# Designing a minibinder against a thioredoxin from Thiohalomonas denitrificans

A tryptophan sits in a loop just ahead of the paired cysteines of this target, a thiol-disulfide isomerase or thioredoxin from Thiohalomonas denitrificans. Its broad ring lies within the site addressed by a helical minibinder of 63 residues. Every structure and outcome here comes from computation, and none is a laboratory measurement.

The target sequence: MKDMILRSASLVFLSLFFATAAPAASAPDAVWSVEGGELRLEQLRGKVVYLDFWASWCAPCRKSFPFMNELQTRYGEQGLVVVAVNLDKDRKLVEQFLAKYPAQFTVAYDPKGETAERFGLKGMPSSYLIDRDGEIRLSHVGFRDEDSRELEAGIRNVLEH

The starting binder: MDFEVSDDALQQMRAAARDELEFQGIDDVSDEQIDRLLSDPEFWAAFLHFWRIIERQRRRQQQ

The two are predicted to dock like this:
């Protein structure tokens, strides 16, 4: 009788972690009305931008306003610019919201939703972390209390690099 | 006030209304409480404005 060698030659196909990050996407061009004038996203190159899309009906957006105020205060001198883009058609809704939830950051307006479409919003709120070269490094949909820790860690990472 | 709301739009609008009521501190949010908030034409119109932006973007991605 022939000896049968039972070797499971598991060729562990350990190919190869090519860490293929999807290519970082350049943030689309954007121009917004702001208090006192106009803001062009391209003019913020050299800064890290935390870009947030919000609307007056959005309760999680209200929860994020204290967090965004803290970000602007804490990291502004390190080159962080917080920009919160409103999508409401009626400016009165924005005024009522801001009377209750004051912003210590830039509020921009996109009532037609053109920049929201260019960024490809999937829900509300949506936030984008844009590095000093204008590349989107992180995107996030929604806002819960536990999200702030991870978002802030991502912001510090991009500020340092 | 807009009667031609898709099922998806209505589901998301009810979710947004629930979020609002929970933010106000209401625990076990009921369908009746949601229905009362959705009867506010200002809330309805503001949400549908957002939803139209999302629908335009979705139509682009289908191609």
């Amino acid at each position: 009788m022939k000896d049968m060698i039972l070797r499971s030659a598991s060729l562990v196909f350990l190919s190869l972690f090519f860490a293929t990050a999807a290519p970082a996407a350049s943030a689309p061009d954007a121009v917004w009305s702001v208090e006192g004038g106009e803001l062009r996203l391209e003019q913020l190159r050299g800064k890290v931008v935390y870009l947030d899309f919000w609307a007056s009906w959005c309760a999680p957006c209200r929860k994020s306003f204290p967090f965004m105020n803290e970000l602007q205060t804490r990291y502004g001198e390190q080159g962080l610019v917080v920009v919160a883009v409103n999508l409401d058609k009626d400016r009165k809704l924005v005024e009522q919201f801001l009377a209750k939830y004051p912003a210590q950051f830039t509020v921009a307006y996109d009532p037609k939703g053109e920049t929201a479409e260019r960024f490809g919003l999937k829900g509300m709120p949506s936030s984008y972390l844009i590095d000093r070269d204008g590349e989107i490094r992180l995107s996030h949909v929604g806002f819960r209390d536990e999200d702030s820790r991870e978002l802030e860690a991502g912001i510090r990472n991009v500020l340092e690099h | 006030m807009d009667f031609e709301v898709s099922d998806d739009a209505l589901q998301q609008m009810r979710a947004a209304a629930r979020d609002e009521l929970e933010f106000q501190g209401i625990d076990d949010v009921s369908d009746e409480q949601i229905d009362r908030l959705l009867s506010d034409p200002e809330f309805w119109a503001a949400f549908l404005h957002f939803w139209r932006i999302i629908e335009r973007q979705r139509r682009r991605q289908q191609q």

That tryptophan is the target's Trp57, and the binder surrounds it with Ala16, Phe43, Phe47 and Phe50. The binder's first helix also reaches the target's Ala59 to Lys63, while its third runs past the target's Leu87 to Leu93 and Pro111 to Met124.

Each design makes substitutions in the template, meaning the best binder so far, and is compared with it.

## E42R+R60T

Does the E42R+R60T design lose affinity for the target? Yes, it is predicted to. On the binder's third helix, Glu42 rests against the target's Leu93, whereas Arg42 hydrogen-bonds to Gln96. Farther along, the binder's Arg60 forms a salt bridge with the target's Glu117, and the short, neutral threonine finds no lasting partner. The new hydrogen bond may be a poor trade for those contacts, though either substitution could be responsible.

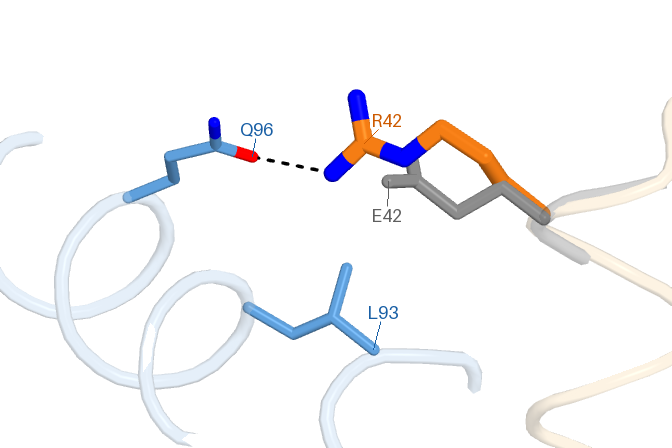
E42R beside the target's Leu93 and Gln96, with the old side chain in gray, the new one in orange and target residues in blue. In every panel, a dashed line is a polar contact in that particular model; the text follows the consensus of the predictions, so the two can differ.

## E22R

Is E22R harmful or helpful? Harmful, according to the prediction. Position 22 lies in the binder's first helix, and neither glutamate nor arginine keeps in contact with the target. The substitution reverses a charge, but the contacts do not explain the loss.

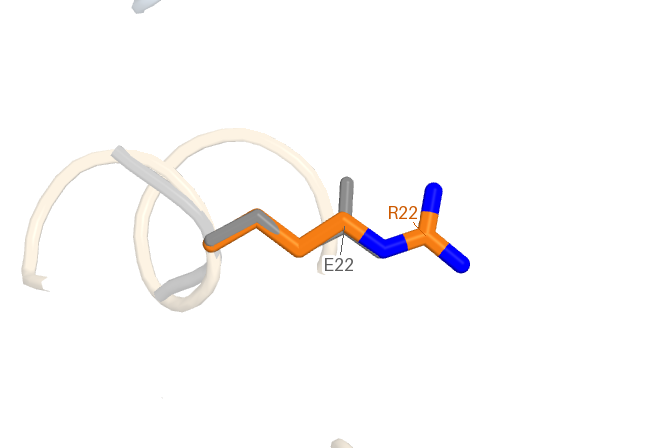
E22R, with no target residue near enough to draw.

## R56N+R60L

What happens to binding with R56N+R60L? It is expected to go down. The binder's Arg56 lies along the target's Glu117, forms a salt bridge with it and hydrogen-bonds to the backbone of Lys112. Asn56 manages only a hydrogen bond to Glu117, and Leu60 merely grazes that glutamate. Both positive partners of Glu117 are gone, a plausible cause of the decline.

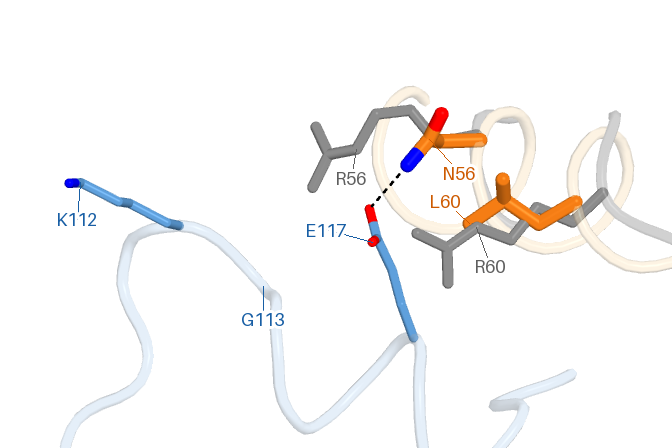
R56N+R60L near the target's Lys112, Gly113 and Glu117.

## F50P+R56Q

If F50P+R56Q were the only difference from the template, would binding stay the same? No, predicted binding falls sharply. The binder's Phe50 normally meets the target's Trp57, Gly123 and Met124, but this design cannot be placed reliably on the target. Proline removes the ring and, lacking a backbone NH, tends to disrupt a helix. Gln56 also gives up the charge that pairs with the target's Glu117, so the blame cannot be divided.

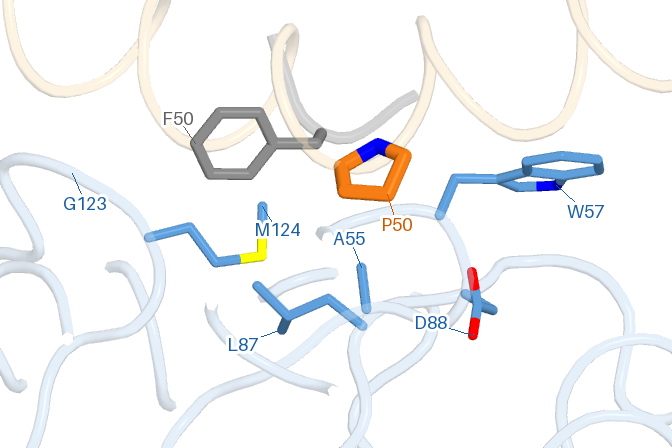
F50P among the target's Trp57, Leu87, Gly123 and Met124.

## F23P

Does binding rise after F23P? No, it is predicted to drop steeply. From the binder's first helix, Phe23 nestles against the target's Ala59, Arg62, Lys63 and Tyr101, where a ring can cover both small and long side chains. With proline, no dependable binding arrangement emerges. Lost packing and a distorted helix are both likely contributors.

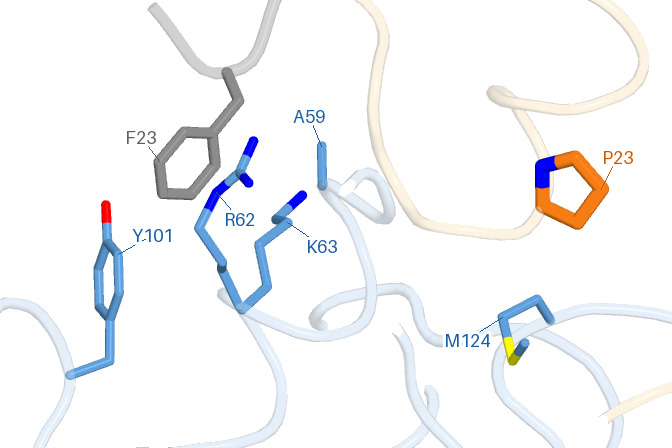
F23P laid onto the earlier design's pose, near the target's Ala59, Arg62, Lys63 and Tyr101.

## A16S+I54A

Does the A16S+I54A design lose affinity? Yes, the modelled loss is large. The binder's Ala16 touches the target's Trp57, and its Ile54 touches Leu121. Serine brings a polar hydroxyl to the first contact, while alanine strips most of the side chain from the second. The binder's placement becomes uncertain, perhaps because one or both of these nonpolar contacts suffer.

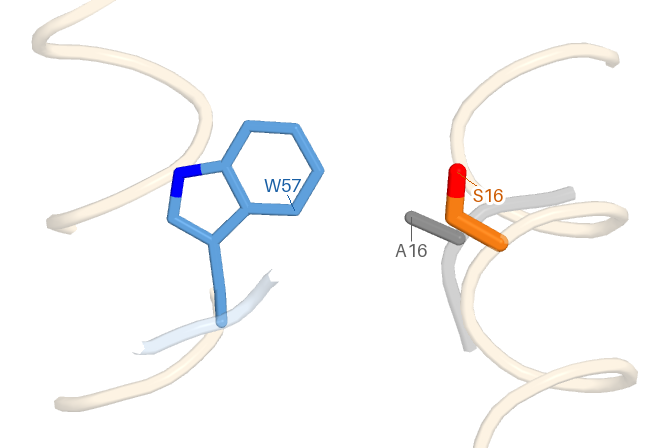
A16S laid onto the earlier design's pose, beside the target's Trp57.

## F50L

Does F50L help or harm? It harms predicted binding. The binder's Leu50 settles against the target's Ala55 and Leu87, abandoning the phenylalanine's contacts with Trp57, Gly123 and Met124.

Other contacts rearrange too. The binder's Ile54 moves from the target's Leu121 to Gly123, and Arg56 loses its hydrogen bond to the target's Lys112 backbone. The binder's Ala46 and Gln61 pick up the target's Trp57 and Lys122, respectively. Leucine is still hydrophobic, so the result suggests that this spot prefers the size and flat face of an aromatic ring.

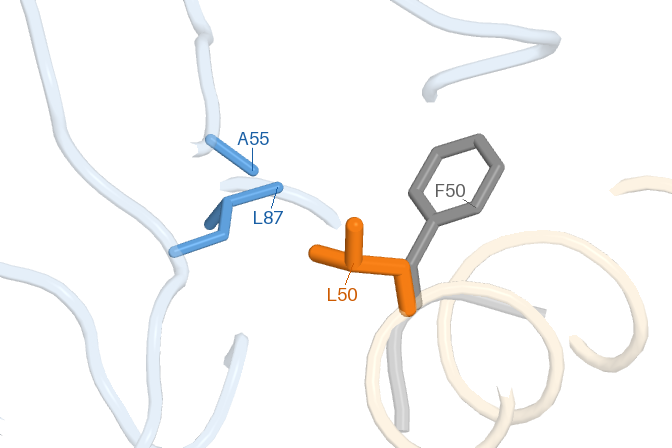
F50L near the target's Ala55 and Leu87, with the old binder laid onto the new pose.

## A46R+Q57N

What becomes of binding with A46R+Q57N? It is expected to fall a long way. The binder's Ala46 just brushes the target's Ser56, Trp57, Asp88 and Leu93, while the much longer arginine leans on Leu93. The binder's Gln57 lies against the target's Glu117 and Gly120. Asn57 keeps Gly120 and hydrogen-bonds to the Leu121 backbone, but leaves Glu117.

The whole binder shifts. Its Asp19 replaces Glu20 as the salt-bridge partner of the target's Arg62, its Phe23 trades the target's Ala59 and Lys63 for Lys100, and its Ile54 reaches the target's Lys122. Crowding at position 46 could drive this, though Asn57 may contribute.

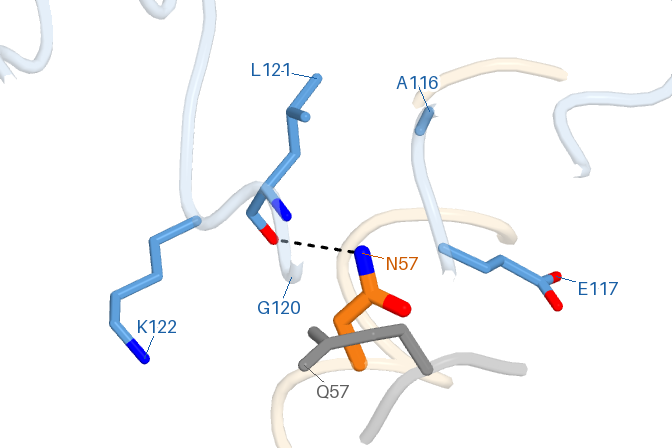
Q57N near the target's Glu117, Gly120 and Leu121.

## F23I+I53N

Would binding be unchanged if the template carried F23I+I53N? No, it is predicted to be far weaker. Isoleucine lacks the broad ring that the binder's Phe23 spreads over the target's Ala59, Arg62, Lys63 and Tyr101. Asparagine puts a polar amide where the binder's Ile53 covers the target's Gly113. No trustworthy complex results, and either change in packing could be the reason.

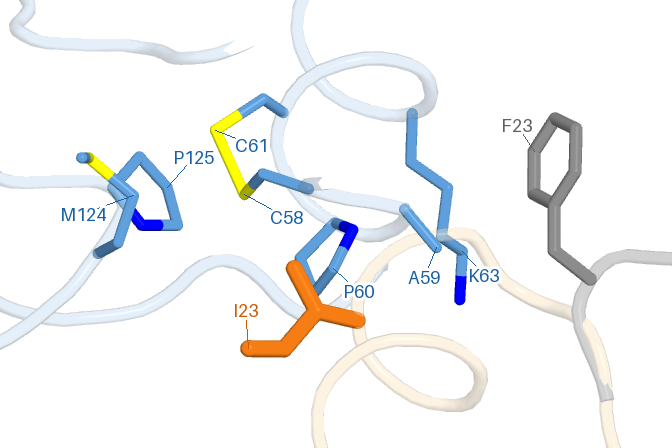
F23I laid onto the earlier design's pose, near the target's Ala59, Pro60, Lys63 and Met124.

## E20R

Does E20R raise binding? No, computed binding plunges. Glu20, in the binder's first helix, forms a salt bridge with the target's Arg62. With arginine in its place, the binder has no well-defined position. Turning an attractive pair into two neighboring positive charges is a likely explanation.

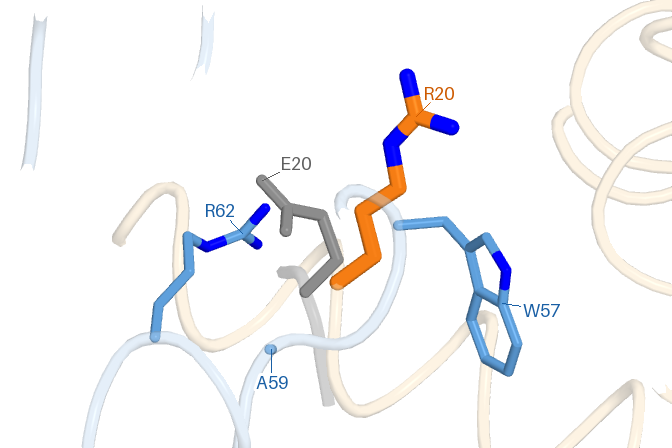
E20R near the target's Trp57, Ala59 and Arg62.

## A46R+Q61D

Is affinity lost with A46R+Q61D? Yes, and heavily, in the prediction. The binder's Arg46 presses against the target's Trp57 and Leu93, which alanine only skims. The binder's Asp61 gives up glutamine's faint contact with the target's Lys122.

Nearby, the binder's Glu42, Phe43 and His49 lose touch with the target's Leu93, Trp57 and Asp88, respectively. Arginine may be wedging this stretch of helix away. Both designs containing it fare badly, although neither tests it alone.

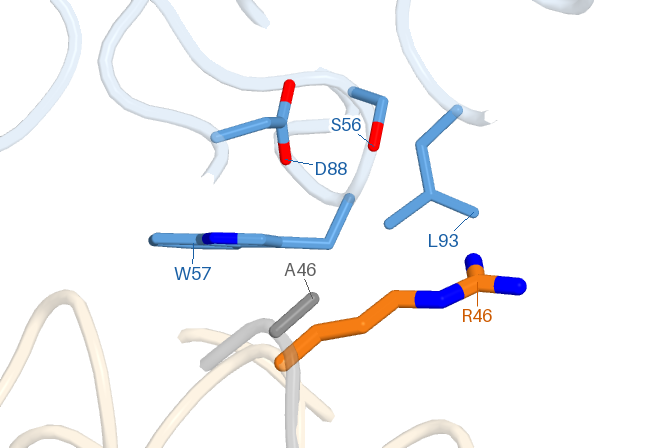
A46R among the target's Ser56, Trp57, Asp88 and Leu93.

## E20I

Is E20I helpful or harmful? Very harmful, by the prediction. Isoleucine cannot replace the salt bridge from the binder's Glu20 to the target's Arg62, and the model finds no convincing fit. Since this side chain is uncharged, repulsion cannot be the whole story at position 20. Losing the polar partner of Arg62 appears costly in itself.

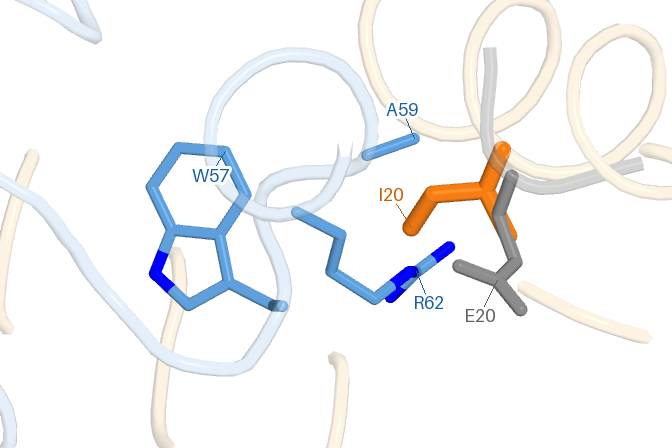
E20I near the target's Trp57, Ala59 and Arg62.

## Q57I

What happens to binding with Q57I? It is predicted to go up. Ile57, on the binder's third helix, keeps glutamine's contacts with the target's Glu117 and Gly120 and adds Leu121. A branched hydrocarbon probably suits that leucine better than an amide does. The earlier Asn57 also reaches the target's Leu121, but through a backbone hydrogen bond in a shifted complex. Q57I is carried forward into the template.

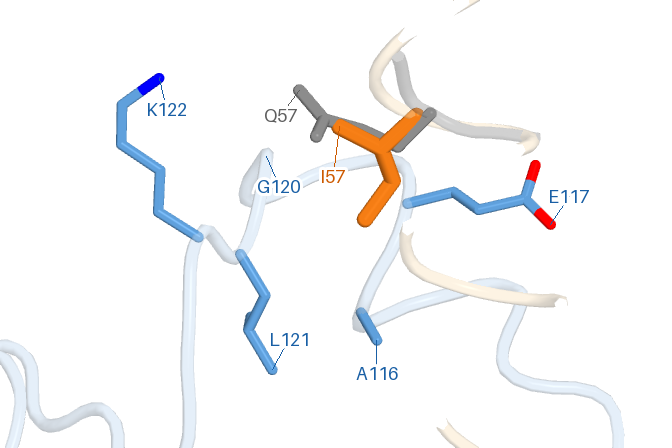
Q57I beside the target's Glu117, Gly120 and Leu121.

## M13V+F50Y

If M13V+F50Y were the only difference from this template, would binding hold level? No, it is expected to increase. Neither methionine nor valine at position 13, in the binder's first helix, makes a lasting target contact. The binder's Tyr50 stays against the target's Trp57 and Met124 but no longer meets Gly123.

Tyrosine preserves the aromatic ring that leucine and proline lack. Still, no new contact accounts for the gain, and neither substitution is tested alone. Both join Q57I in the template.

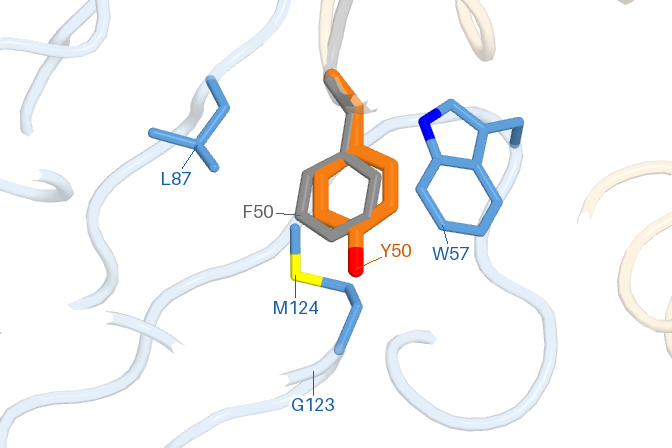
F50Y among the target's Trp57, Leu87, Gly123 and Met124.

## I26N

Does binding rise after I26N? No, it stays about flat in the prediction. Position 26 sits in a binder loop, where neither isoleucine nor asparagine holds on to the target. That may be why a polar replacement is tolerated. The template keeps Ile26.

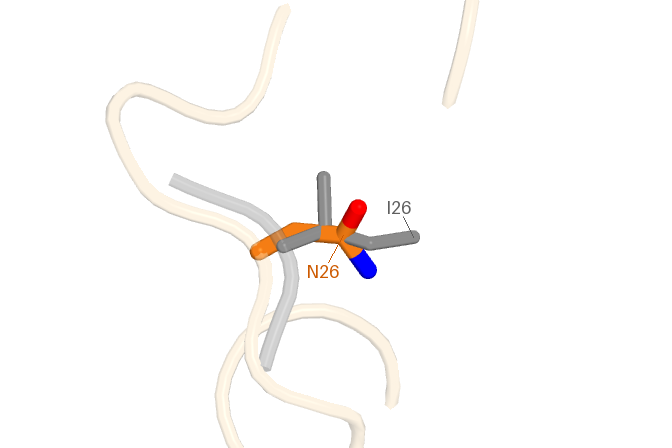
I26N, with no target residue within drawing range.

## E22R on the updated template

Does E22R cost this template affinity? No, predicted affinity is roughly preserved. The binder's position 22 again has no stable target contact with either side chain. The same substitution sets the starting design back, and the contacts do not reveal why the results differ. Glu22 stays.

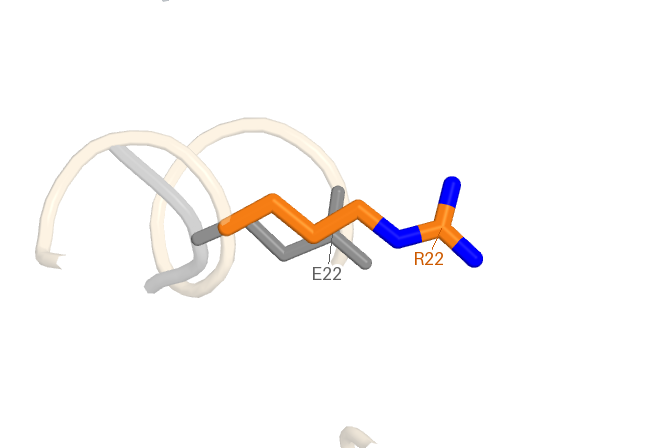
E22R, with no target residue close enough to show.

## E20Q

Is E20Q harmful or helpful? Harmful, the prediction says, though less so than arginine or isoleucine on the earlier template. The binder's Gln20 hydrogen-bonds to the target's Arg62 in place of the salt bridge. Glutamine has nearly the shape of glutamate but no charge, suggesting that a polar contact does part of the job and a negative charge does it better. Glu20 is retained.

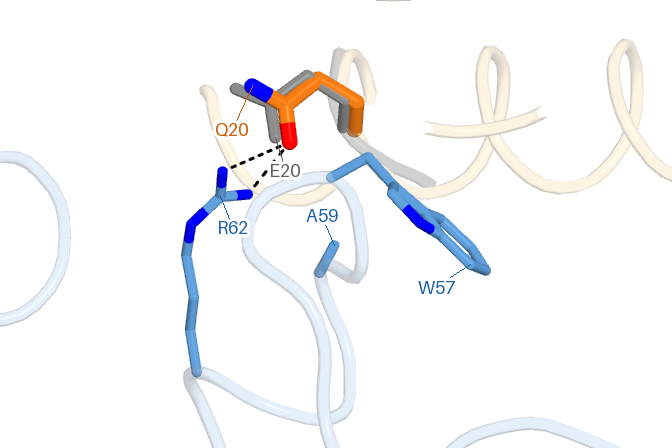
E20Q near the target's Trp57, Ala59 and Arg62.

## What this target wants

The best design combines M13V+F50Y+Q57I. It is predicted to bind far better than the starting binder, with a confidently modelled interface.

Its sequence: MDFEVSDDALQQVRAAARDELEFQGIDDVSDEQIDRLLSDPEFWAAFLHYWRIIERIRRRQQQ

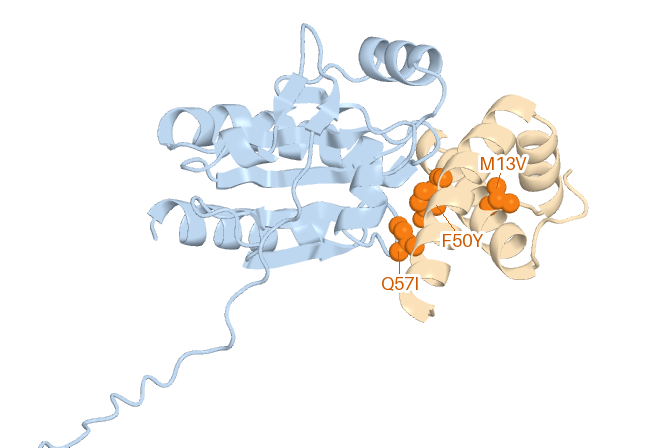
The final complex, with the target in pale blue, the binder in pale orange and the side chains that differ from the start as orange spheres.

The predictions favor a largely nonpolar surround for the target's Trp57, supplied by the binder's Ala16, Phe43, Phe47 and an aromatic residue at position 50. Tyrosine fills that position in the best design, alongside Val13. They also favor keeping the binder's Phe23 against the target's Ala59, Arg62, Lys63 and Tyr101, and hydrophobic side chains at binder positions 53, 54 and 57 along the target's Gly113 to Leu121. Of those isoleucines, only Ile57 is tested by itself.

Among polar contacts, the clearest predicted preference is for a negative charge at binder position 20, facing the target's Arg62. The binder's Arg56 opposite the target's Glu117 also looks worth keeping, though it is only ever changed in pairs. The binder's His49, never substituted, hydrogen-bonds to the target backbone at Leu87 and Pro111.

The predictions argue against proline in the contacting helices, nonaromatic residues at binder position 50, and neutralizing or reversing the binder's Glu20. More tentatively, they favor leaving binder position 46 small.